# A nanobody against a CENP-V/GFA domain-containing protein

The target was a CENP-V/GFA domain-containing protein.

Target sequence: MDFSGRCACGAIRYTIAAAPIRGFQCQCSDCQRDTGSGHSSVFVFARNAVSVTGEVREIARTADSGAVKRKGFCPNCGSPIYNQPDEKPDYIGIYVGTLDDASTFKPSVVLFCSRGYDWDRLDPDIRKLPKWYSGPE

Starting nanobody, numbered sequentially rather than by an antibody scheme: EVQLVESGGGLVQPGGSLTLSCAASGSTSSIGAMAWYRQAPGKKRELVAGIFLNGITNYMDSVKGRFTISRDNAKNSVYLQMNSLRAEDTAVYYCAANNQLRISLHYWGQGTLVTVSS

Here is the predicted structure of the unmutated complex.
Amino acid sequence: MDFSGRCACGAIRYTIAAAPIRGFQCQCSDCQRDTGSGHSSVFVFARNAVSVTGEVREIARTADSGAVKRKGFCPNCGSPIYNQPDEKPDYIGIYVGTLDDASTFKPSVVLFCSRGYDWDRLDPDIRKLPKWYSGPE
Amino acid sequence: EVQLVESGGGLVQPGGSLTLSCAASGSTSSIGAMAWYRQAPGKKRELVAGIFLNGITNYMDSVKGRFTISRDNAKNSVYLQMNSLRAEDTAVYYCAANNQLRISLHYWGQGTLVTVSS
């Protein structure tokens, strides 16, 4: 299954030549601020399956754990495109709102559900975790 | 370390054609997507055309149907065929590539001037 996507203004475009490894939603504070929403919605892909054109800009943030997380965005329109932890360089998270067609997105888990707001009503049938993954998933 | 060298710029009349060429050297196995950008005086640099590793292309709207990007992986080269040139296409054109593993890391050529003028 191949995917493609872009930022709002079209200056950043990408193709993905693989199926997603997983899909999740995350209600942590960083994801809320990164998206301006109650949560992020993310497909995870193998990094080597993703190809990008355009001058994406990255901001690196150090998490409370000390891990560095790189967030890629379009500097012209601000669309967040991807999220990539330095400790997992073989993987990249794509914000599904930038896909040309996100209709197949079905998240397997909602992370940091303890930080979610009542107005952000997610599918009740999706597994909820109070924090990040704590084992094989 | 990737170096990109452009050629093919010049002066051309409206309606004319030019082919830009860009050769990559150095650590070329690290190259991901390749692209042509342009920057006119007083304007922001903009992506004109891109070509992904799998050969899929994208174009800015104003050049669709007039410009064609292509890639020769054996020569580590990218080309931009520009047809039906207009005064608005006048700009310095830059060849660019990103790193396959770190997509925000870009390699840039020095640029080649294209002037469309009668």

All structures and binding effects here were computed, and would need experiments to confirm them.

## Step 1: Phe52 to Tyr

Changing Phe52 to Tyr in the starting design seemed inconsequential for predicted binding. This CDR2 ring lay across two target strands, Arg13 to Thr15 and Ser51 to Thr53. Tyrosine kept most of that footprint, giving up Arg13 and adding a hydrogen bond to the backbone of target Tyr14, apparently an even trade. The starting design remained the running best.

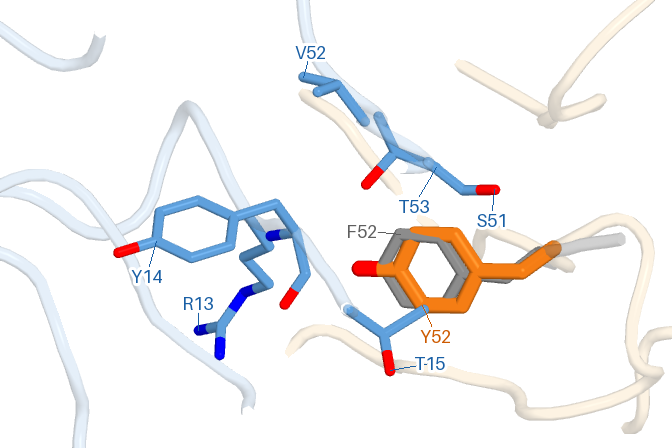
Phe52 to Tyr beside target Arg13 to Thr15 and Ser51 to Thr53, with the old side chain gray, the new one orange and target residues blue. Throughout, dashed lines are the polar contacts of just the one model drawn; the discussion ignores those that don't recur across predictions.

## Step 2: Ile103 to Phe

Against the target, the Ile103 to Phe variant was predicted to perform far better than the running best. In CDR3, isoleucine had touched target Val52 and Tyr82; phenylalanine also reached Arg47, Val50 and Ser51, probably filling a largely nonpolar patch more completely. Nearby hydrogen bonds shifted: binder Asn98 moved from the backbone of target Val52 to that of Gly54, and binder His106 gained one to the backbone of target Val56. Phe103 was carried forward.

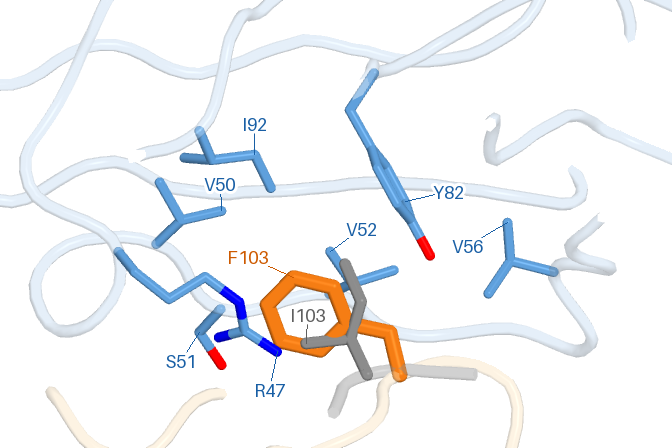
Ile103 to Phe among target Arg47, Val50, Ser51, Val52 and Tyr82.

## Step 3: Ile56 to Ser

The Ile56 to Ser form of the binder was expected to grip about as tightly as the running best. The CDR2 isoleucine had rested on target Thr15, which serine only grazed, and binder Phe103 lost contact with target Ser51. Neither contact appeared to matter much, and Ile56 stayed.

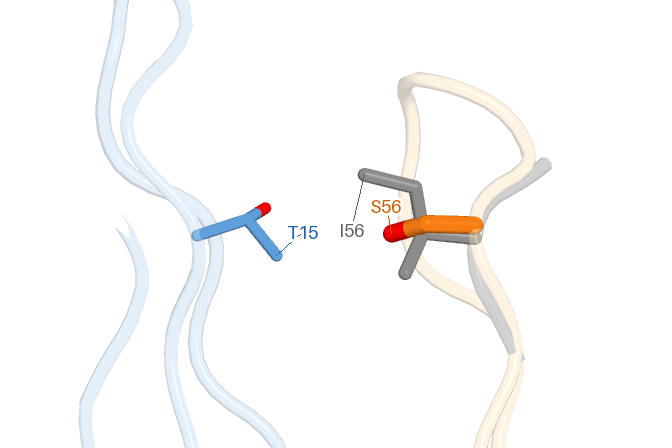
Ile56 to Ser next to target Thr15.

## Step 4: Ser104 to Gly

Ser104 to Gly left the modelled hold looser than that of the running best. This CDR3 serine had sat against target Val56 and Glu58, whereas glycine hardly reached them. Lost packing, a more flexible loop, or both could account for the cost.

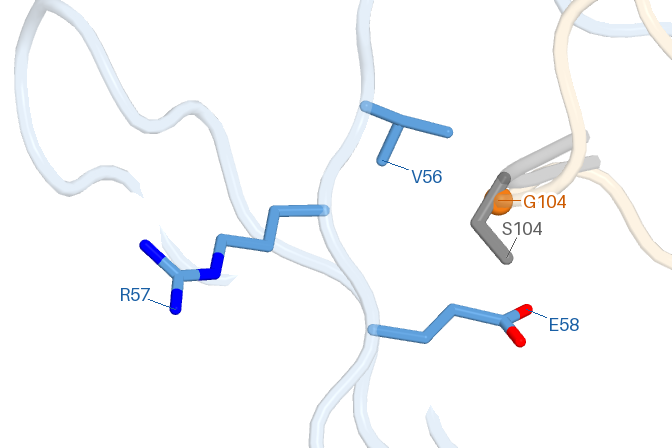
Ser104 to Gly beside target Val56, Arg57 and Glu58.

## Step 5: Phe52 to Asp and Asn54 to Thr

Placed together in the running best, Phe52 to Asp and Asn54 to Thr appeared unfavorable to predicted binding. Aspartate hydrogen-bonded to target Thr15, but of the ring's broad packing only the contact with target Ser51 survived. Asn54, also in CDR2, had merely brushed target Thr15, and threonine made no lasting contact. Losing the ring was the likelier cause, although the changes were not separated.

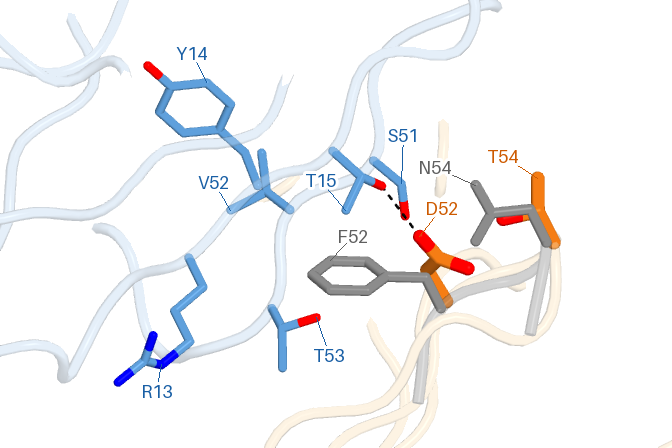
Phe52 to Asp and Asn54 to Thr near target Arg13 to Thr15 and Ser51 to Thr53.

## Step 6: Leu53 to Ala and Phe103 to Ile

The variant combining Leu53 to Ala with Phe103 to Ile was computed to perform worse than the running best. In CDR2, alanine gave up only a glancing contact with target Ser51. Isoleucine withdrew from target Arg47, Val50 and Ser51, undoing step 2. That reversal probably explained the decline, leaving the effect of alanine unknown.

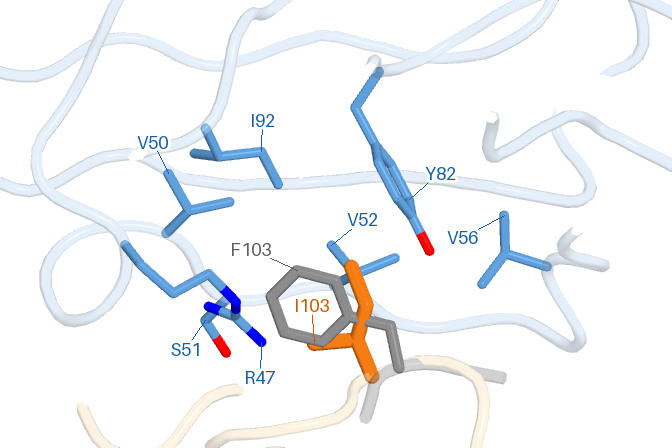
Phe103 to Ile among target Arg47, Val50, Ser51, Val52 and Tyr82.

## Step 7: Phe52 to Leu

The Phe52 to Leu form was predicted to grip less tightly than the running best. Leucine still met target Thr15, Ser51 and Thr53, but missed Arg13, Tyr14 and Val52. Hydrophobicity alone seemed insufficient here; a flat aromatic face was probably better at spanning both strands.

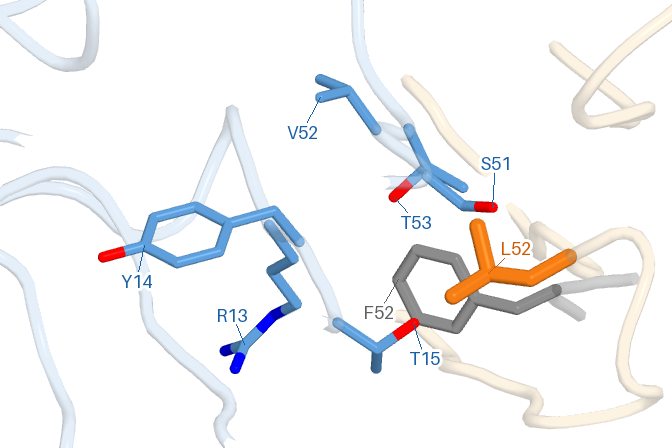
Phe52 to Leu over target Arg13 to Thr15 and Ser51 to Thr53.

## Step 8: Asn98 to His

Asn98 to His loosened the computed hold relative to the running best. The CDR3 asparagine had touched target Thr53 and hydrogen-bonded to the backbone of Gly54. Histidine kept both and added packing and a backbone hydrogen bond at target Val52, while binder Tyr37 gained contacts with target Gly54 and Glu55. However, binder Ala33 lost target Thr53, and binder His106 lost its bond to target Val56. The larger ring may have displaced its neighbors, but the contacts did not clearly explain the result.

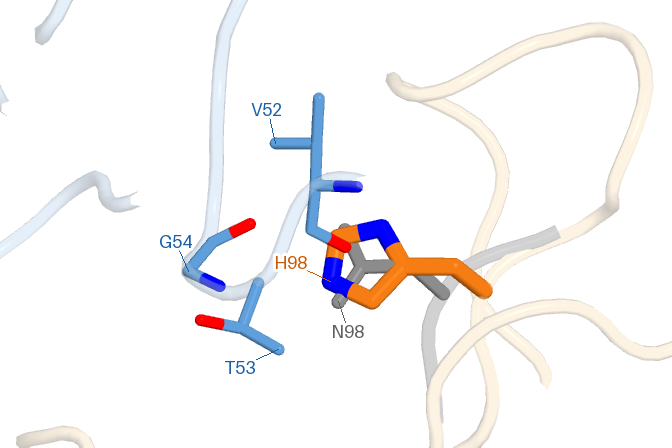
Asn98 to His beside target Val52, Thr53 and Gly54.

## Step 9: Leu101 to Arg

Leu101 to Arg, placed in the running best, seemed to make no real difference to predicted binding. Either CDR3 residue hydrogen-bonded to target Arg47 through its own backbone, which presumably explained why such different side chains were interchangeable. Leu101 was retained.

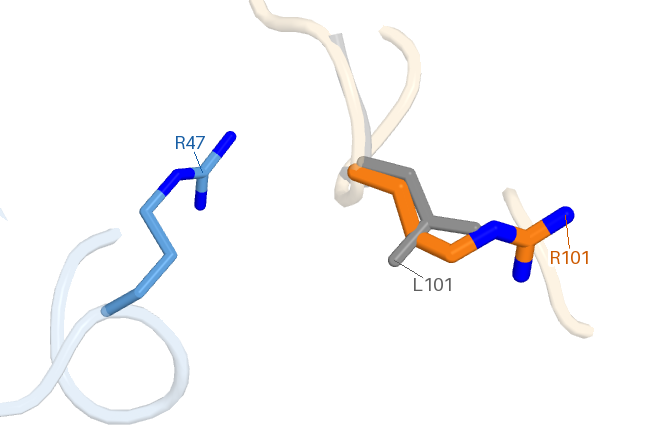
Leu101 to Arg next to target Arg47.

## Step 10: Ser30 to Gly and His106 to Phe

With Ser30 to Gly and His106 to Phe, the modelled binder performed worse than the running best. Position 30, in CDR1, made no persistent target contact either way. In CDR3, phenylalanine lay against target Gly54 and Glu55 but could not reproduce histidine's hydrogen bonds to the backbone of Gly54 and Val56. That loss may have mattered, though an indirect effect of Gly30 could not be excluded.

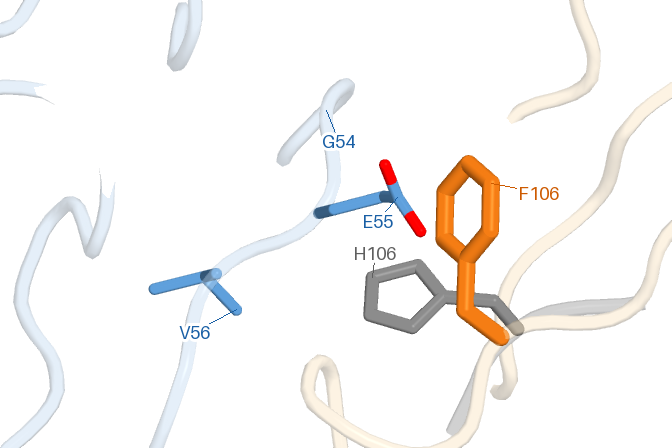
His106 to Phe beside target Gly54, Glu55 and Val56.

## Step 11: Phe52 to Tyr and His106 to Ile

The form carrying Phe52 to Tyr and His106 to Ile was predicted to grip more tightly than the running best. Tyrosine again bonded to the backbone of target Tyr14. Isoleucine kept the contact with target Glu55 while giving up histidine's hydrogen bonds, so those were evidently dispensable here. The binder's framework Tyr37 settled against target Gly54 and Glu55, bonding to the Gly54 backbone.

Tyrosine alone had been neutral in step 1, which pointed toward Ile106 or the combination, but that test preceded Phe103 and Ile106 was never tried alone. Both changes joined Phe103 in the new running best.

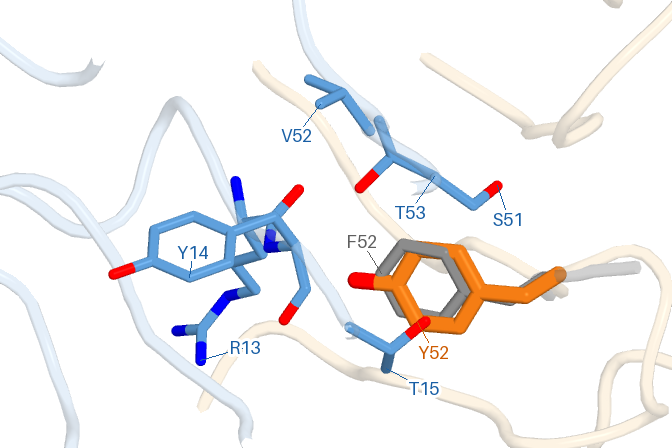
Phe52 to Tyr with target Tyr14, Thr15 and Ser51 to Thr53.

## Step 12: Tyr52 to Phe and Phe103 to Leu

Tyr52 to Phe with Phe103 to Leu left the predicted hold looser than that of the new running best. Phe52 regained target Arg13 but lost the bond to Tyr14. Leu103 kept target Val52 and Tyr82 but fell short of Arg47 and Val50, and the backbone of binder Gln100 lost its bond to target Arg47. The smaller residue at 103 was a plausible cause, though not an isolated one.

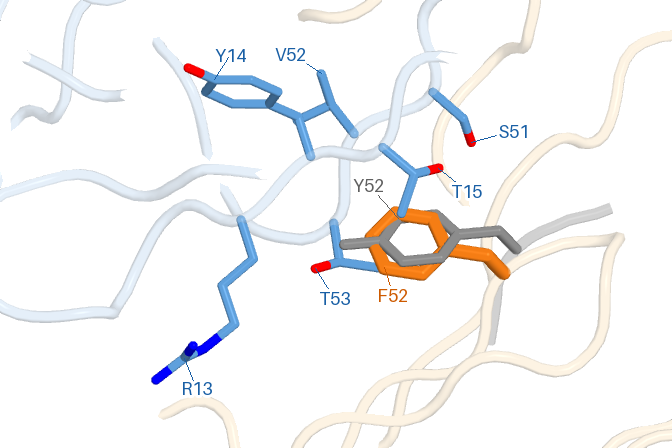
Tyr52 to Phe over target Arg13 to Thr15 and Ser51 to Thr53.

## Step 13: Phe103 to Ile

On its own in the running best, Phe103 to Ile appeared unfavorable to computed binding. Isoleucine touched target Arg47, Val52, Val56 and Tyr82, but not Val50. Binder Gln100 also lost its hydrogen bond to the target Val50 backbone, and binder Arg102 its salt bridge with target Glu58. This suggested that the ring helped seat the surrounding loop as well as filling space.

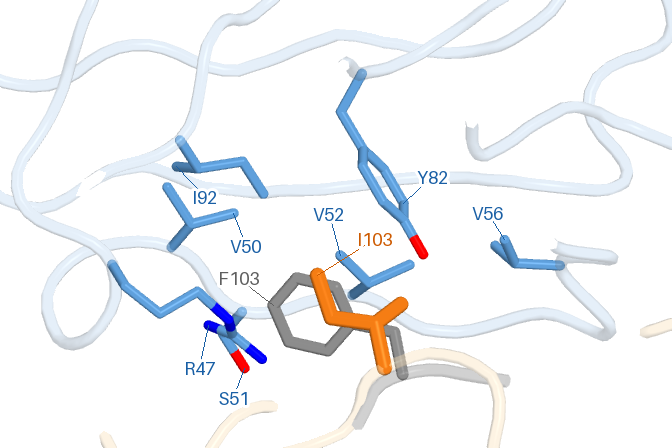
Phe103 to Ile among target Arg47, Val50, Val52, Val56 and Tyr82.

## Step 14: Asn58 to Glu and Phe103 to Leu

The variant with Asn58 to Glu and Phe103 to Leu was predicted to perform far worse than the running best. The new CDR2 glutamate stayed against target Arg13 without forming a salt bridge, and lost asparagine's hydrogen bond to target Thr53. Leucine again missed target Arg47 and Val50, while the binder's framework lost Tyr37 packing and the bond from Lys44 to target Asn76. The drop exceeded that of step 12, hinting that glutamate added a cost, perhaps through a poorly compensated charge.

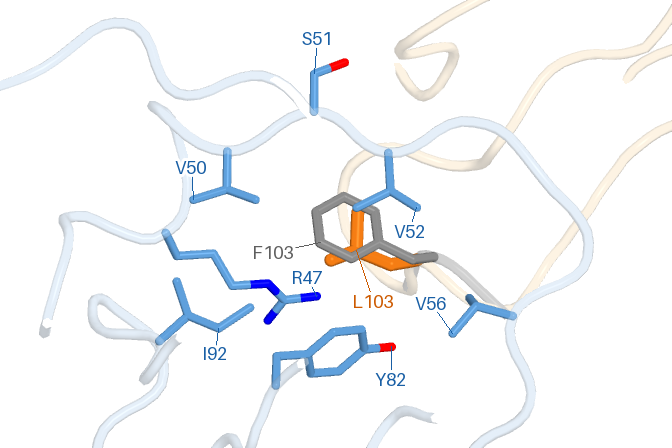
Phe103 to Leu among target Arg47, Val50, Val52 and Tyr82.

## Step 15: Tyr52 to Phe and Phe103 to Ile

The form with Tyr52 to Phe and Phe103 to Ile was expected to grip less tightly than the running best. The bond to target Tyr14 disappeared, isoleucine missed target Arg47 and Val50, and binder Arg102 again lost its salt bridge. Judging by step 13, isoleucine alone could have accounted for the decline.

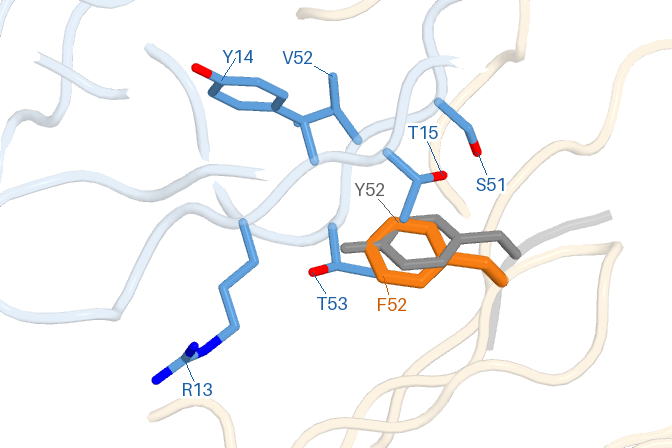
Tyr52 to Phe beside target Arg13 to Thr15 and Ser51 to Thr53.

## The final design and what the target favors

The best design came from step 11 and carried Phe52 to Tyr, Ile103 to Phe and His106 to Ile. It was predicted to bind far better than the start, with a confidently modelled interface.

Final sequence: EVQLVESGGGLVQPGGSLTLSCAASGSTSSIGAMAWYRQAPGKKRELVAGIYLNGITNYMDSVKGRFTISRDNAKNSVYLQMNSLRAEDTAVYYCAANNQLRFSLIYWGQGTLVTVSS

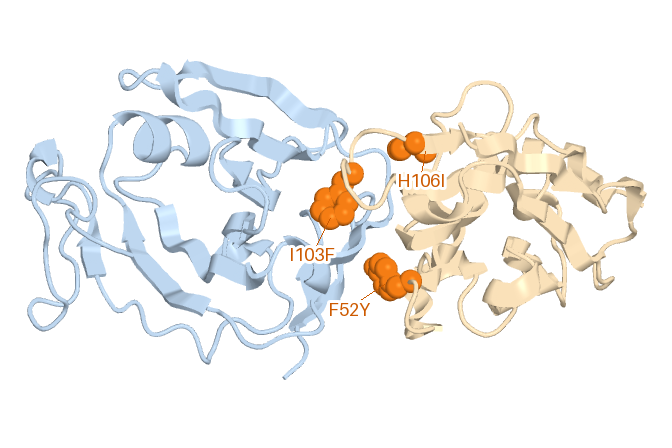
The final complex, with the target pale blue, the binder pale orange and side chains that differ from the start as orange spheres.

Above all, the predictions favored two aromatic residues on the binder: phenylalanine at 103, against target Arg47, Val50, Val52 and Tyr82, and tyrosine or phenylalanine at 52, across the target strands bearing Tyr14 and Val52. Around them, they preferred asparagine to histidine at 98 and serine to glycine at 104, and favored isoleucine at 106 when paired with Tyr52. Binder Asn58 supplied a hydrogen bond to target Thr53. Framework Tyr37, Arg45 and Trp108 surrounded target Glu55, though none was varied.

Binder positions 56 and 101 tolerated the substitutions tried. The predictions argued against aliphatic replacements for either ring and, less certainly because they came in pairs, against Asp52, Glu58 or Phe106 in the binder.